Side-chain replacements in a nanobody against a DUF465 domain-containing protein

Target, a DUF465 domain-containing protein: MPVTHDLLQDLKLTKEEIQQKRTADPHLDALINKYSQADAEVVKAETATSDAPSDDTLKKLKEKRLQVKDKIVEQLQART

Starting nanobody, numbered sequentially along its chain: EVQLVESGGGLVQPGGSLTLSCAASGFTVSNAIMAWYRQAPGKKRELVAGIYESGSTTYADSVKGRFTISRDNAKNSVYLQMNSLRAEDTAVYYCAAYDRDIDNEDDDLYWGQGTLVTVSS

Modelled complex:
């Protein structure tokens, strides 16, 4: 799960800080799990040696990952 | 279409009680993570209480022992029982849902429009 480290850097939070926030907010926890799933799809596509997806498909996967990260940021900012 | 409609807000005296209701449509509440958040003027929105699909619950430290989240699957509704209310509980309360359906790419979180709770001292 090396991608969790990259997310922590983007959010500027320590692992301990994000874990405390996840325990305190079940929706944040669910969004972070979805980010991990979206990131796994990107990594799978980037490392495929057969049946590699098109550049358009990879772009859409990366866009989904970014969308989920944006929702995580919104949840952390706690704005309506 | 997913909708969350909160009700039950109002004016209450300190020490009083209110029950907030959240009627859901377009999904089944037992298949979602349901939660109540609140936002006071000039403050960030904060989680108040959540209930997982399993029925497991979580609460903000500030409301533990005073508030109870519950779910009625037959009415497809979620409730927040608020007891021993204090002035600092004054806020707009929002019902929110996380839909785990991976085919739903448009919106991972759904929000109601909110219901105002005022605790006057």
């Amino acid at each position: 799960m090396p991608v969790t480290h990259d997310l922590l850097q983007d959010l500027k939070l320590t692992k301990e800080e994000i874990q405390q926030k996840r325990t305190a907010d079940p929706h944040l926890d669910a969004l972070i799990n979805k980010y991990s799933q979206a990131d796994a799809e990107v990594v799978k596509a980037e490392t495929a040696t057969s049946d590699a997806p098109s550049d358009d498909t990879l772009k859409k996967l990366k866009e989904k990952r970014l969308q989920v990260k944006d929702k995580i940021v919104e949840q952390l900012q706690a704005r309506t | 279409e997913v909708q969350l409609v909160e009700s039950g807000g109002g004016l209450v005296q300190p020490g009083g009680s209110l029950t907030l209701s959240c009627a859901a449509s377009g999904f089944t509440v037992s298949n979602a993570i349901m939660a109540w958040y609140r936002q006071a003027p000039g403050k960030k929105r904060e989680l108040v209480a959540g209930i997982y699909e399993s029925g497991s619950t979580t609460y903000a430290d500030s409301v533990k022992g005073r508030f109870t989240i519950s779910r009625d699957n037959a009415k497809n509704s979620v409730y927040l029982q608020m007891n021993s209310l204090r002035a600092e509980d004054t806020a707009v309360y929002y019902c929110a849902a996380y839909d785990r359906d991976i085919d739903n790419e448009d919106d991972d979180l759904y929000w109601g429009q909110g219901t105002l709770v005022t605790v006057s001292s």

All structures and binding outcomes here were predicted by computer, not measured.

Trial 1. The starting design served as the reference. A96N replaced a CDR3 alanine that only grazed target H27. The replacement was predicted to render the binder far less potent. The variant could not be placed reliably on the target, perhaps because this position had little room for a larger, polar side chain.

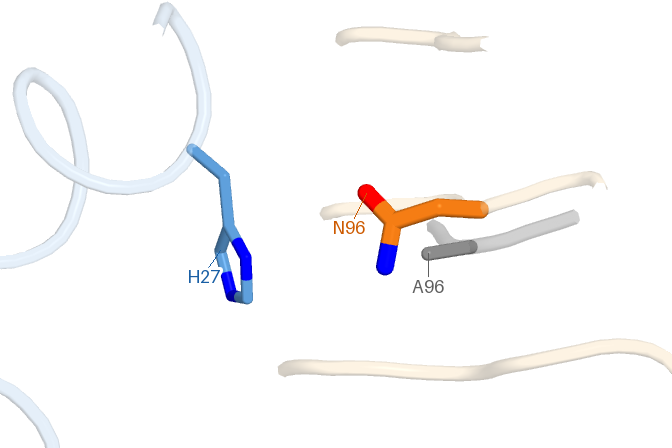
A96N near target H27, with the old side chain gray, the new one orange and the target blue. Only one of the repeated predictions is pictured each time, with dashes for its possible hydrogen bonds; only those that persist from model to model count as bonds in the text.

Trial 2. I33V+Y98N changed CDR1's I33, which lay against target P26 and H27 and made a backbone hydrogen bond to the latter, and CDR3's Y98, which rested on target H27 and A30. When both were applied, binding was expected to weaken. No dependable arrangement emerged. Both replacements removed nonpolar surface, a plausible cost, but their effects could not be separated.

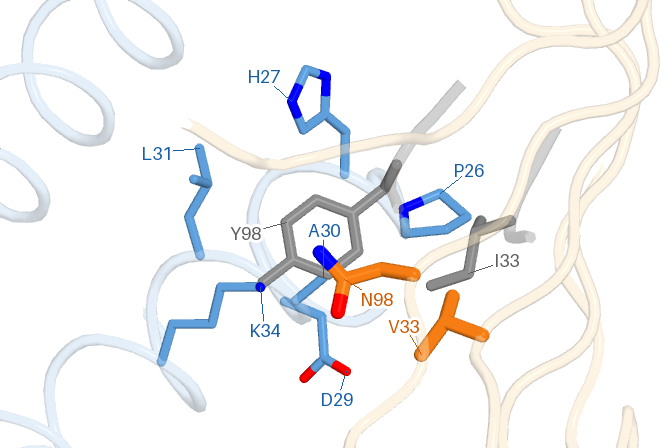
I33V+Y98N with target P26, H27, A30 and their neighbours.

Trial 3. M34H+D107Y altered two light contacts: M34 in CDR1 brushed target H27, and D107 in CDR3 brushed target K71. With this pair, the binder's predicted grip was far worse. The binding geometry was uncertain, leaving no contacts to explain the loss.

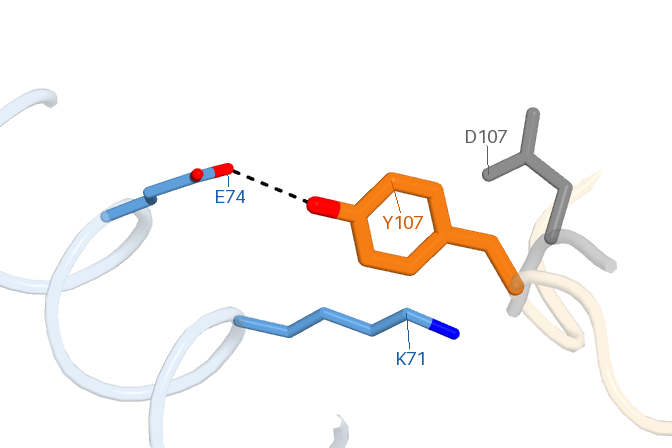
D107Y with target K71 and E74.

Trial 4. A35Y put an aromatic ring in place of a CDR1 alanine that just reached target H27. Following the replacement, the modelled complex showed severely impaired binding. No trustworthy placement was found; tyrosine was probably too bulky for a space that had held a methyl group.

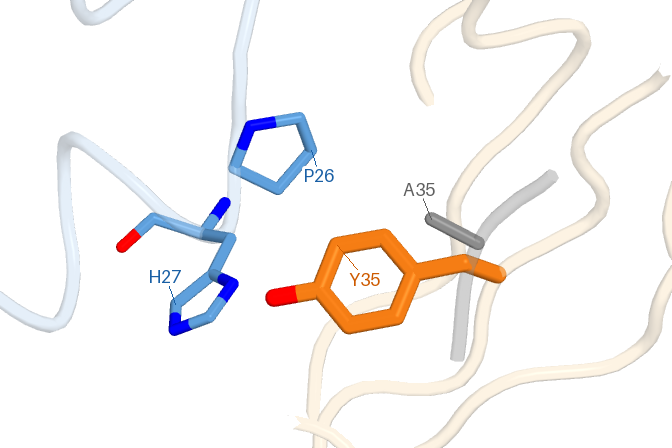
A35Y with target P26 and H27.

Trial 5. In CDR3, R100E+L109F reversed the charge of R100, which had no lasting target contact, and enlarged L109, which leaned on target H27. The variant had a large loss of predicted affinity. Its position on the target was unresolved, and either the charge reversal or crowding near H27 could have been responsible.

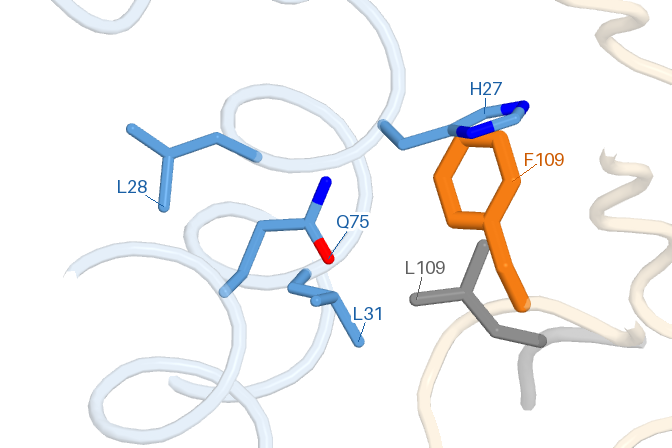
L109F overlaid on the reference pose, with target H27, L28, L31 and Q75.

Trial 6. Y98R+D107Y replaced the binder's ring against target H27 and A30, along with its aspartate at the edge of target K71. The pair was predicted to render the binder much less potent. No reliable complex was obtained. D107Y had also featured in trial 3, but each time a second replacement obscured its share.

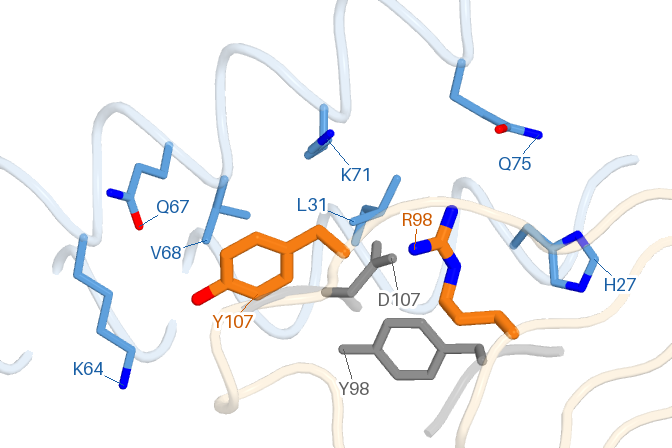
Y98R+D107Y with target residues including H27, L31 and K71.

Trial 7. D106I exchanged a CDR3 aspartate that skimmed target K71 for a branched hydrocarbon. When it was applied, binding was expected to persist about unchanged, and the starting design remained the reference. I106 settled against target Q67. The charge seemed dispensable here, or the new contact offset its removal.

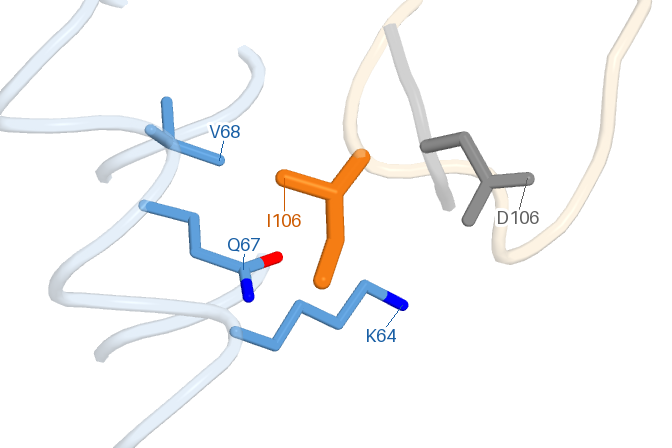
D106I with target K64, Q67 and V68, the old binder overlaid on the new pose.

Trial 8. Y52F+D101N removed the hydroxyl from CDR2's Y52, which sat against target P26, and neutralized CDR3's D101, which had no regular partner on the target. With this pair, the binder was predicted to grip better, and the variant became the reference.

The binder shifted, and F52 met target T23, P26 and D29, while N101 still lacked a partner. Binder I33 traded target H27 for D29 and A30, binder A35 gained target P26, and framework Y37 lost its hydrogen bond to target D25. A ring without a hydroxyl may have been easier to bury, although neither replacement was tested alone.

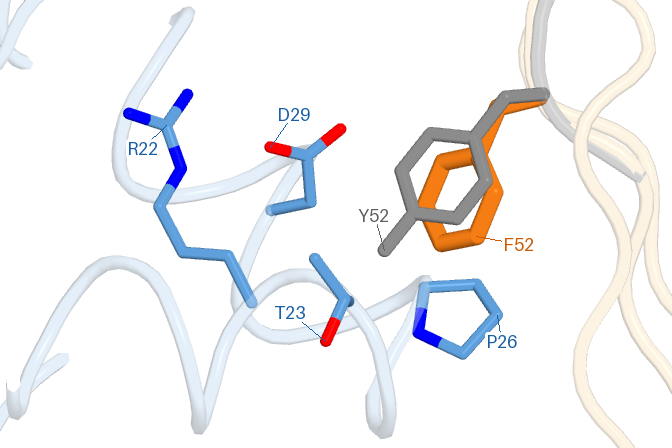
Y52F with target R22, T23, P26 and D29, the old binder overlaid on the new pose.

Trial 9. T58F replaced a CDR2 threonine that hydrogen-bonded to the backbone of target T23 and touched A24 and P26. Following this replacement, computed binding was greatly impaired. The variant had no well-defined placement. Phenylalanine's side chain could not supply that hydrogen bond and was probably too large so near the target backbone.

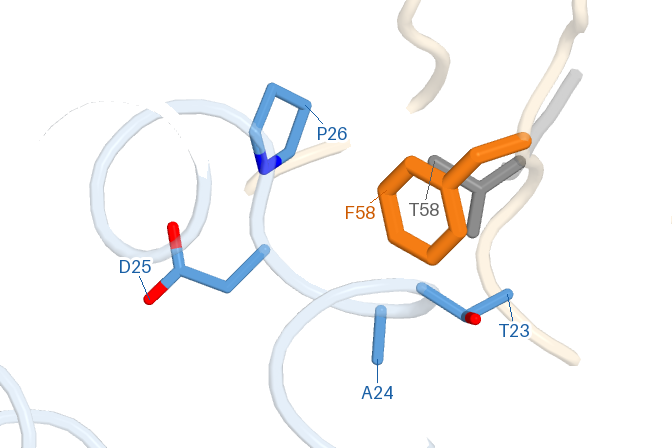
T58F with target T23, A24, D25 and P26.

Trial 10. Y98R+D108T changed two CDR3 residues. Y98 now lay against target A30 and N33 and hydrogen-bonded to Q37, while D108 touched target H27 and L31 and hydrogen-bonded to H27. The variant's predicted affinity fell steeply. No credible geometry emerged. Losing those interactions or adding net positive charge near the target's lysines might have contributed.

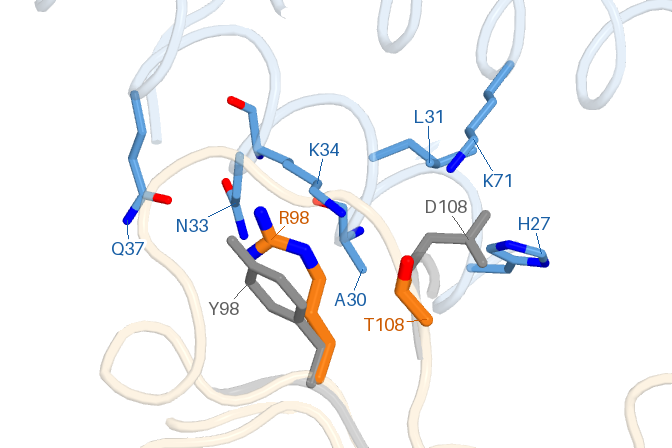
Y98R+D108T overlaid on the reference pose, with target residues including H27, A30, K34 and Q37.

Trial 11. D108R reversed the charge of the same binder aspartate beside target H27 and L31. This alone was predicted to render the binder far less potent. The complex could not be modelled with confidence. A long, positive side chain likely suited this spot poorly compared with a short hydrogen-bond acceptor.

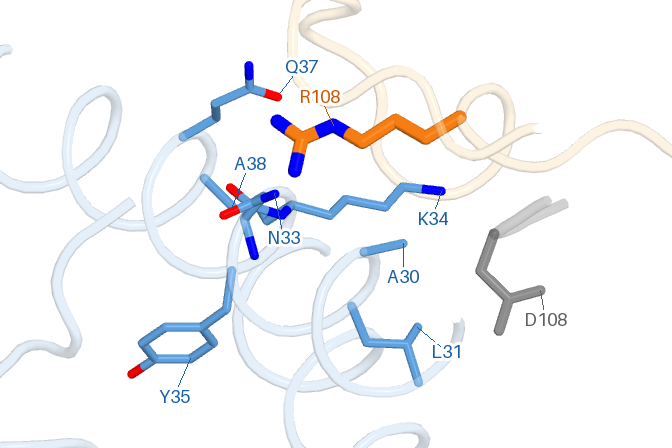
D108R overlaid on the reference pose, with target L31, K34, Q37 and their neighbours.

Trial 12. I33R introduced a charge where the binder's isoleucine rested on target P26, D29 and A30. When it was applied, binding was expected to weaken. R33 kept P26 and A30 and formed a salt bridge with D29, but binder A35 and L47 both lost contact with target P26. The ion pair apparently did not repay the lost packing and the cost of stripping water from the charges.

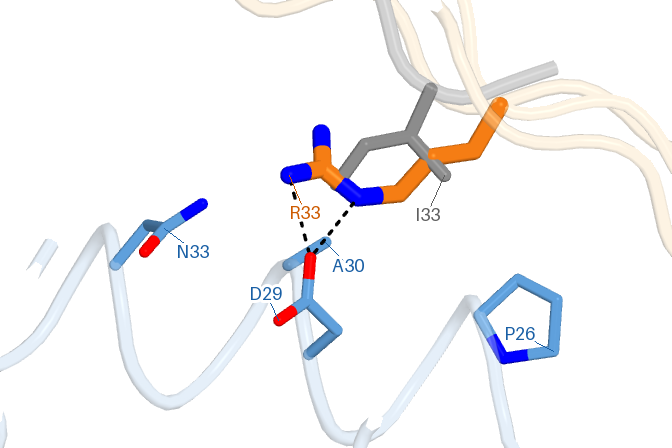
I33R with target P26, D29, A30 and N33.

Trial 13. N104E replaced a CDR3 asparagine that made a backbone hydrogen bond to target K34. With it, the binder's predicted grip was worse. E104 only brushed target K34 and K64, and binder Y98 lost its contacts with target N33 and Q37. The added acid formed no salt bridge and may have unsettled the loop.

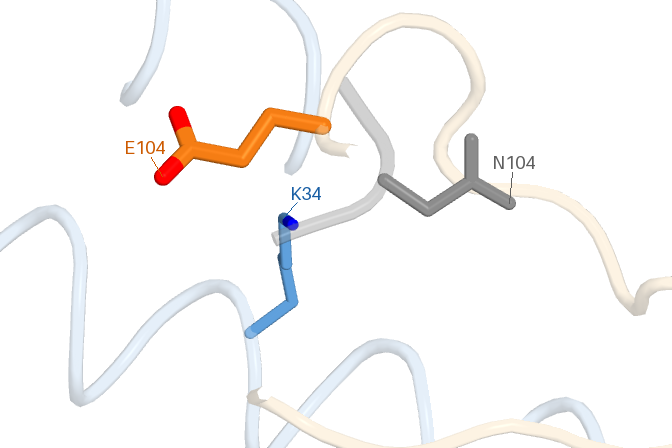
N104E with target K34.

Trial 14. D103P put proline in place of a CDR3 aspartate that formed a salt bridge with target K64. Following the replacement, the modelled complex showed greatly improved binding, and this variant became the reference.

P103 had no consistent target contact, but the binder moved. Its I33 returned to target H27 from D29 and A30, its A35 left target P26, and its E53 gained contact with target A30 and a hydrogen bond to N33. Because proline restricts the backbone, it may have favored a loop shape worth more than the salt bridge.

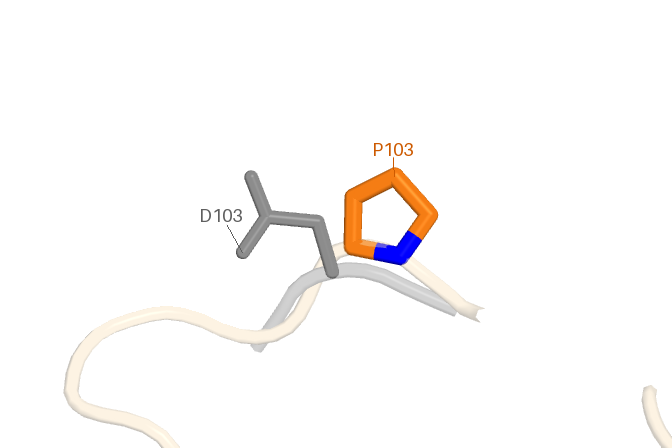
D103P, the old binder overlaid on the new pose, with no target residue near enough to draw.

Trial 15. T58W+D107F introduced two aromatic residues. Binder T58 touched target P26 and hydrogen-bonded to the T23 backbone. Binder D107 now lay against target L31 and K34, with a salt bridge to K34 and a backbone hydrogen bond to H27. The variant had a large loss of predicted affinity. Its placement was uncertain. Bulk at position 58 may have sufficed, as trial 9 suggested, though the acid was also gone.

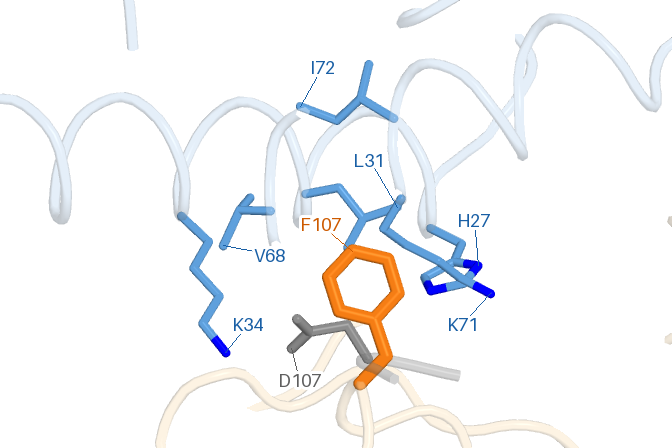
D107F overlaid on the reference pose, with target residues including H27, L31 and K34.

Trial 16. D107M changed only that binder aspartate, the partner of target H27, L31 and K34. It was predicted to render the binder less potent. M107 made just a backbone hydrogen bond to K34. Binder E53 lost target A30 and N33, and binder I33 slid from target H27 back to D29 and A30. The salt bridge had probably helped hold the reference's arrangement.

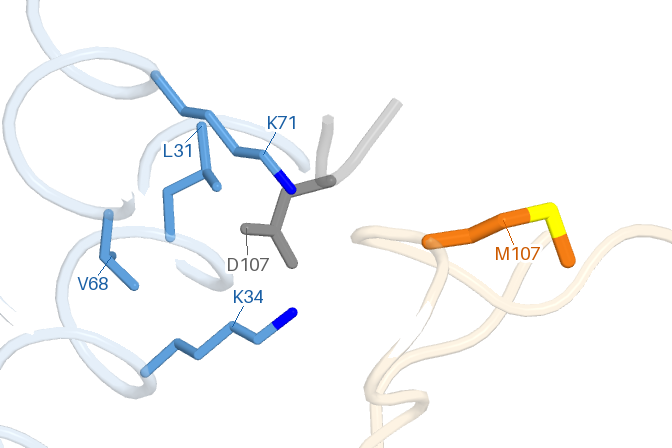
D107M with target L31, K34, V68 and K71.

Trial 17. In CDR2, F52Y+E53D restored the hydroxyl to a ring nestled against target R22, T23, D25, P26 and D29, and shortened the glutamate that reached target A30 and N33. When both were applied, binding was expected to weaken sharply, so neither was kept. No reliable geometry emerged. A poorly accommodated hydroxyl, a shorter reach or both could have been the cause.

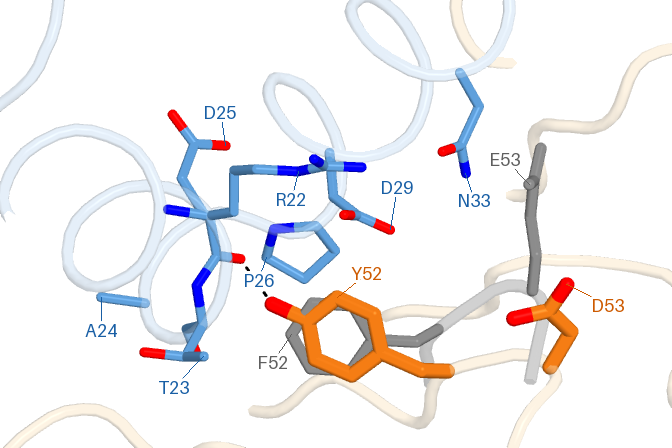
F52Y+E53D with target residues including R22, T23, P26, D29 and N33.

The best design carried Y52F+D101N+D103P. Its predicted binding was far better than the start's, and its interface was modelled with moderate confidence.

Final sequence: EVQLVESGGGLVQPGGSLTLSCAASGFTVSNAIMAWYRQAPGKKRELVAGIFESGSTTYADSVKGRFTISRDNAKNSVYLQMNSLRAEDTAVYYCAAYDRNIPNEDDDLYWGQGTLVTVSS

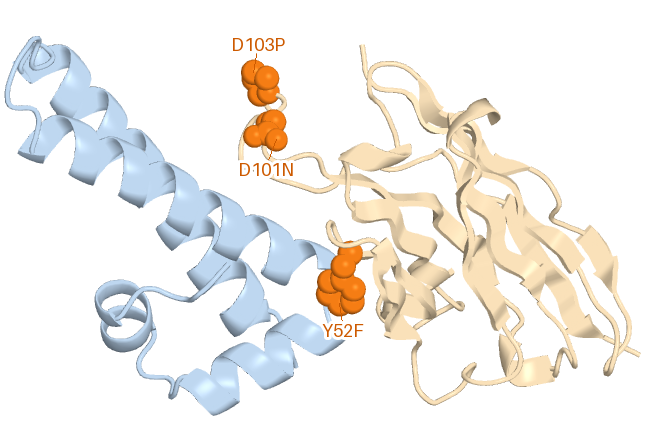
The whole final complex, target pale blue and binder pale orange, with side chains that differ from the start as orange spheres.

The predictions favored nonpolar cover around target P26 and H27, supplied by binder I33, F52, Y98 and L109. Polar contacts surrounded it: the small hydroxyl-bearing T58 met the target's T23 backbone, E53 reached target N33, and R100 reached target Q37. Short acids at binder positions 107 and 108 paired with target K34 and K71, although D108 also lay near the like-charged target E74. Proline was favored at binder position 103, probably for loop shape.

On the binder, the predictions argued against asparagine at 96, large rings at 35 or 58, arginine at 33 or 108, glutamate at 104 and removing the acid at 107. Replacing Y98 was also disfavored, though tested only in pairs. Overall, they favored preserving the fit around target P26 and H27 over simply adding salt bridges.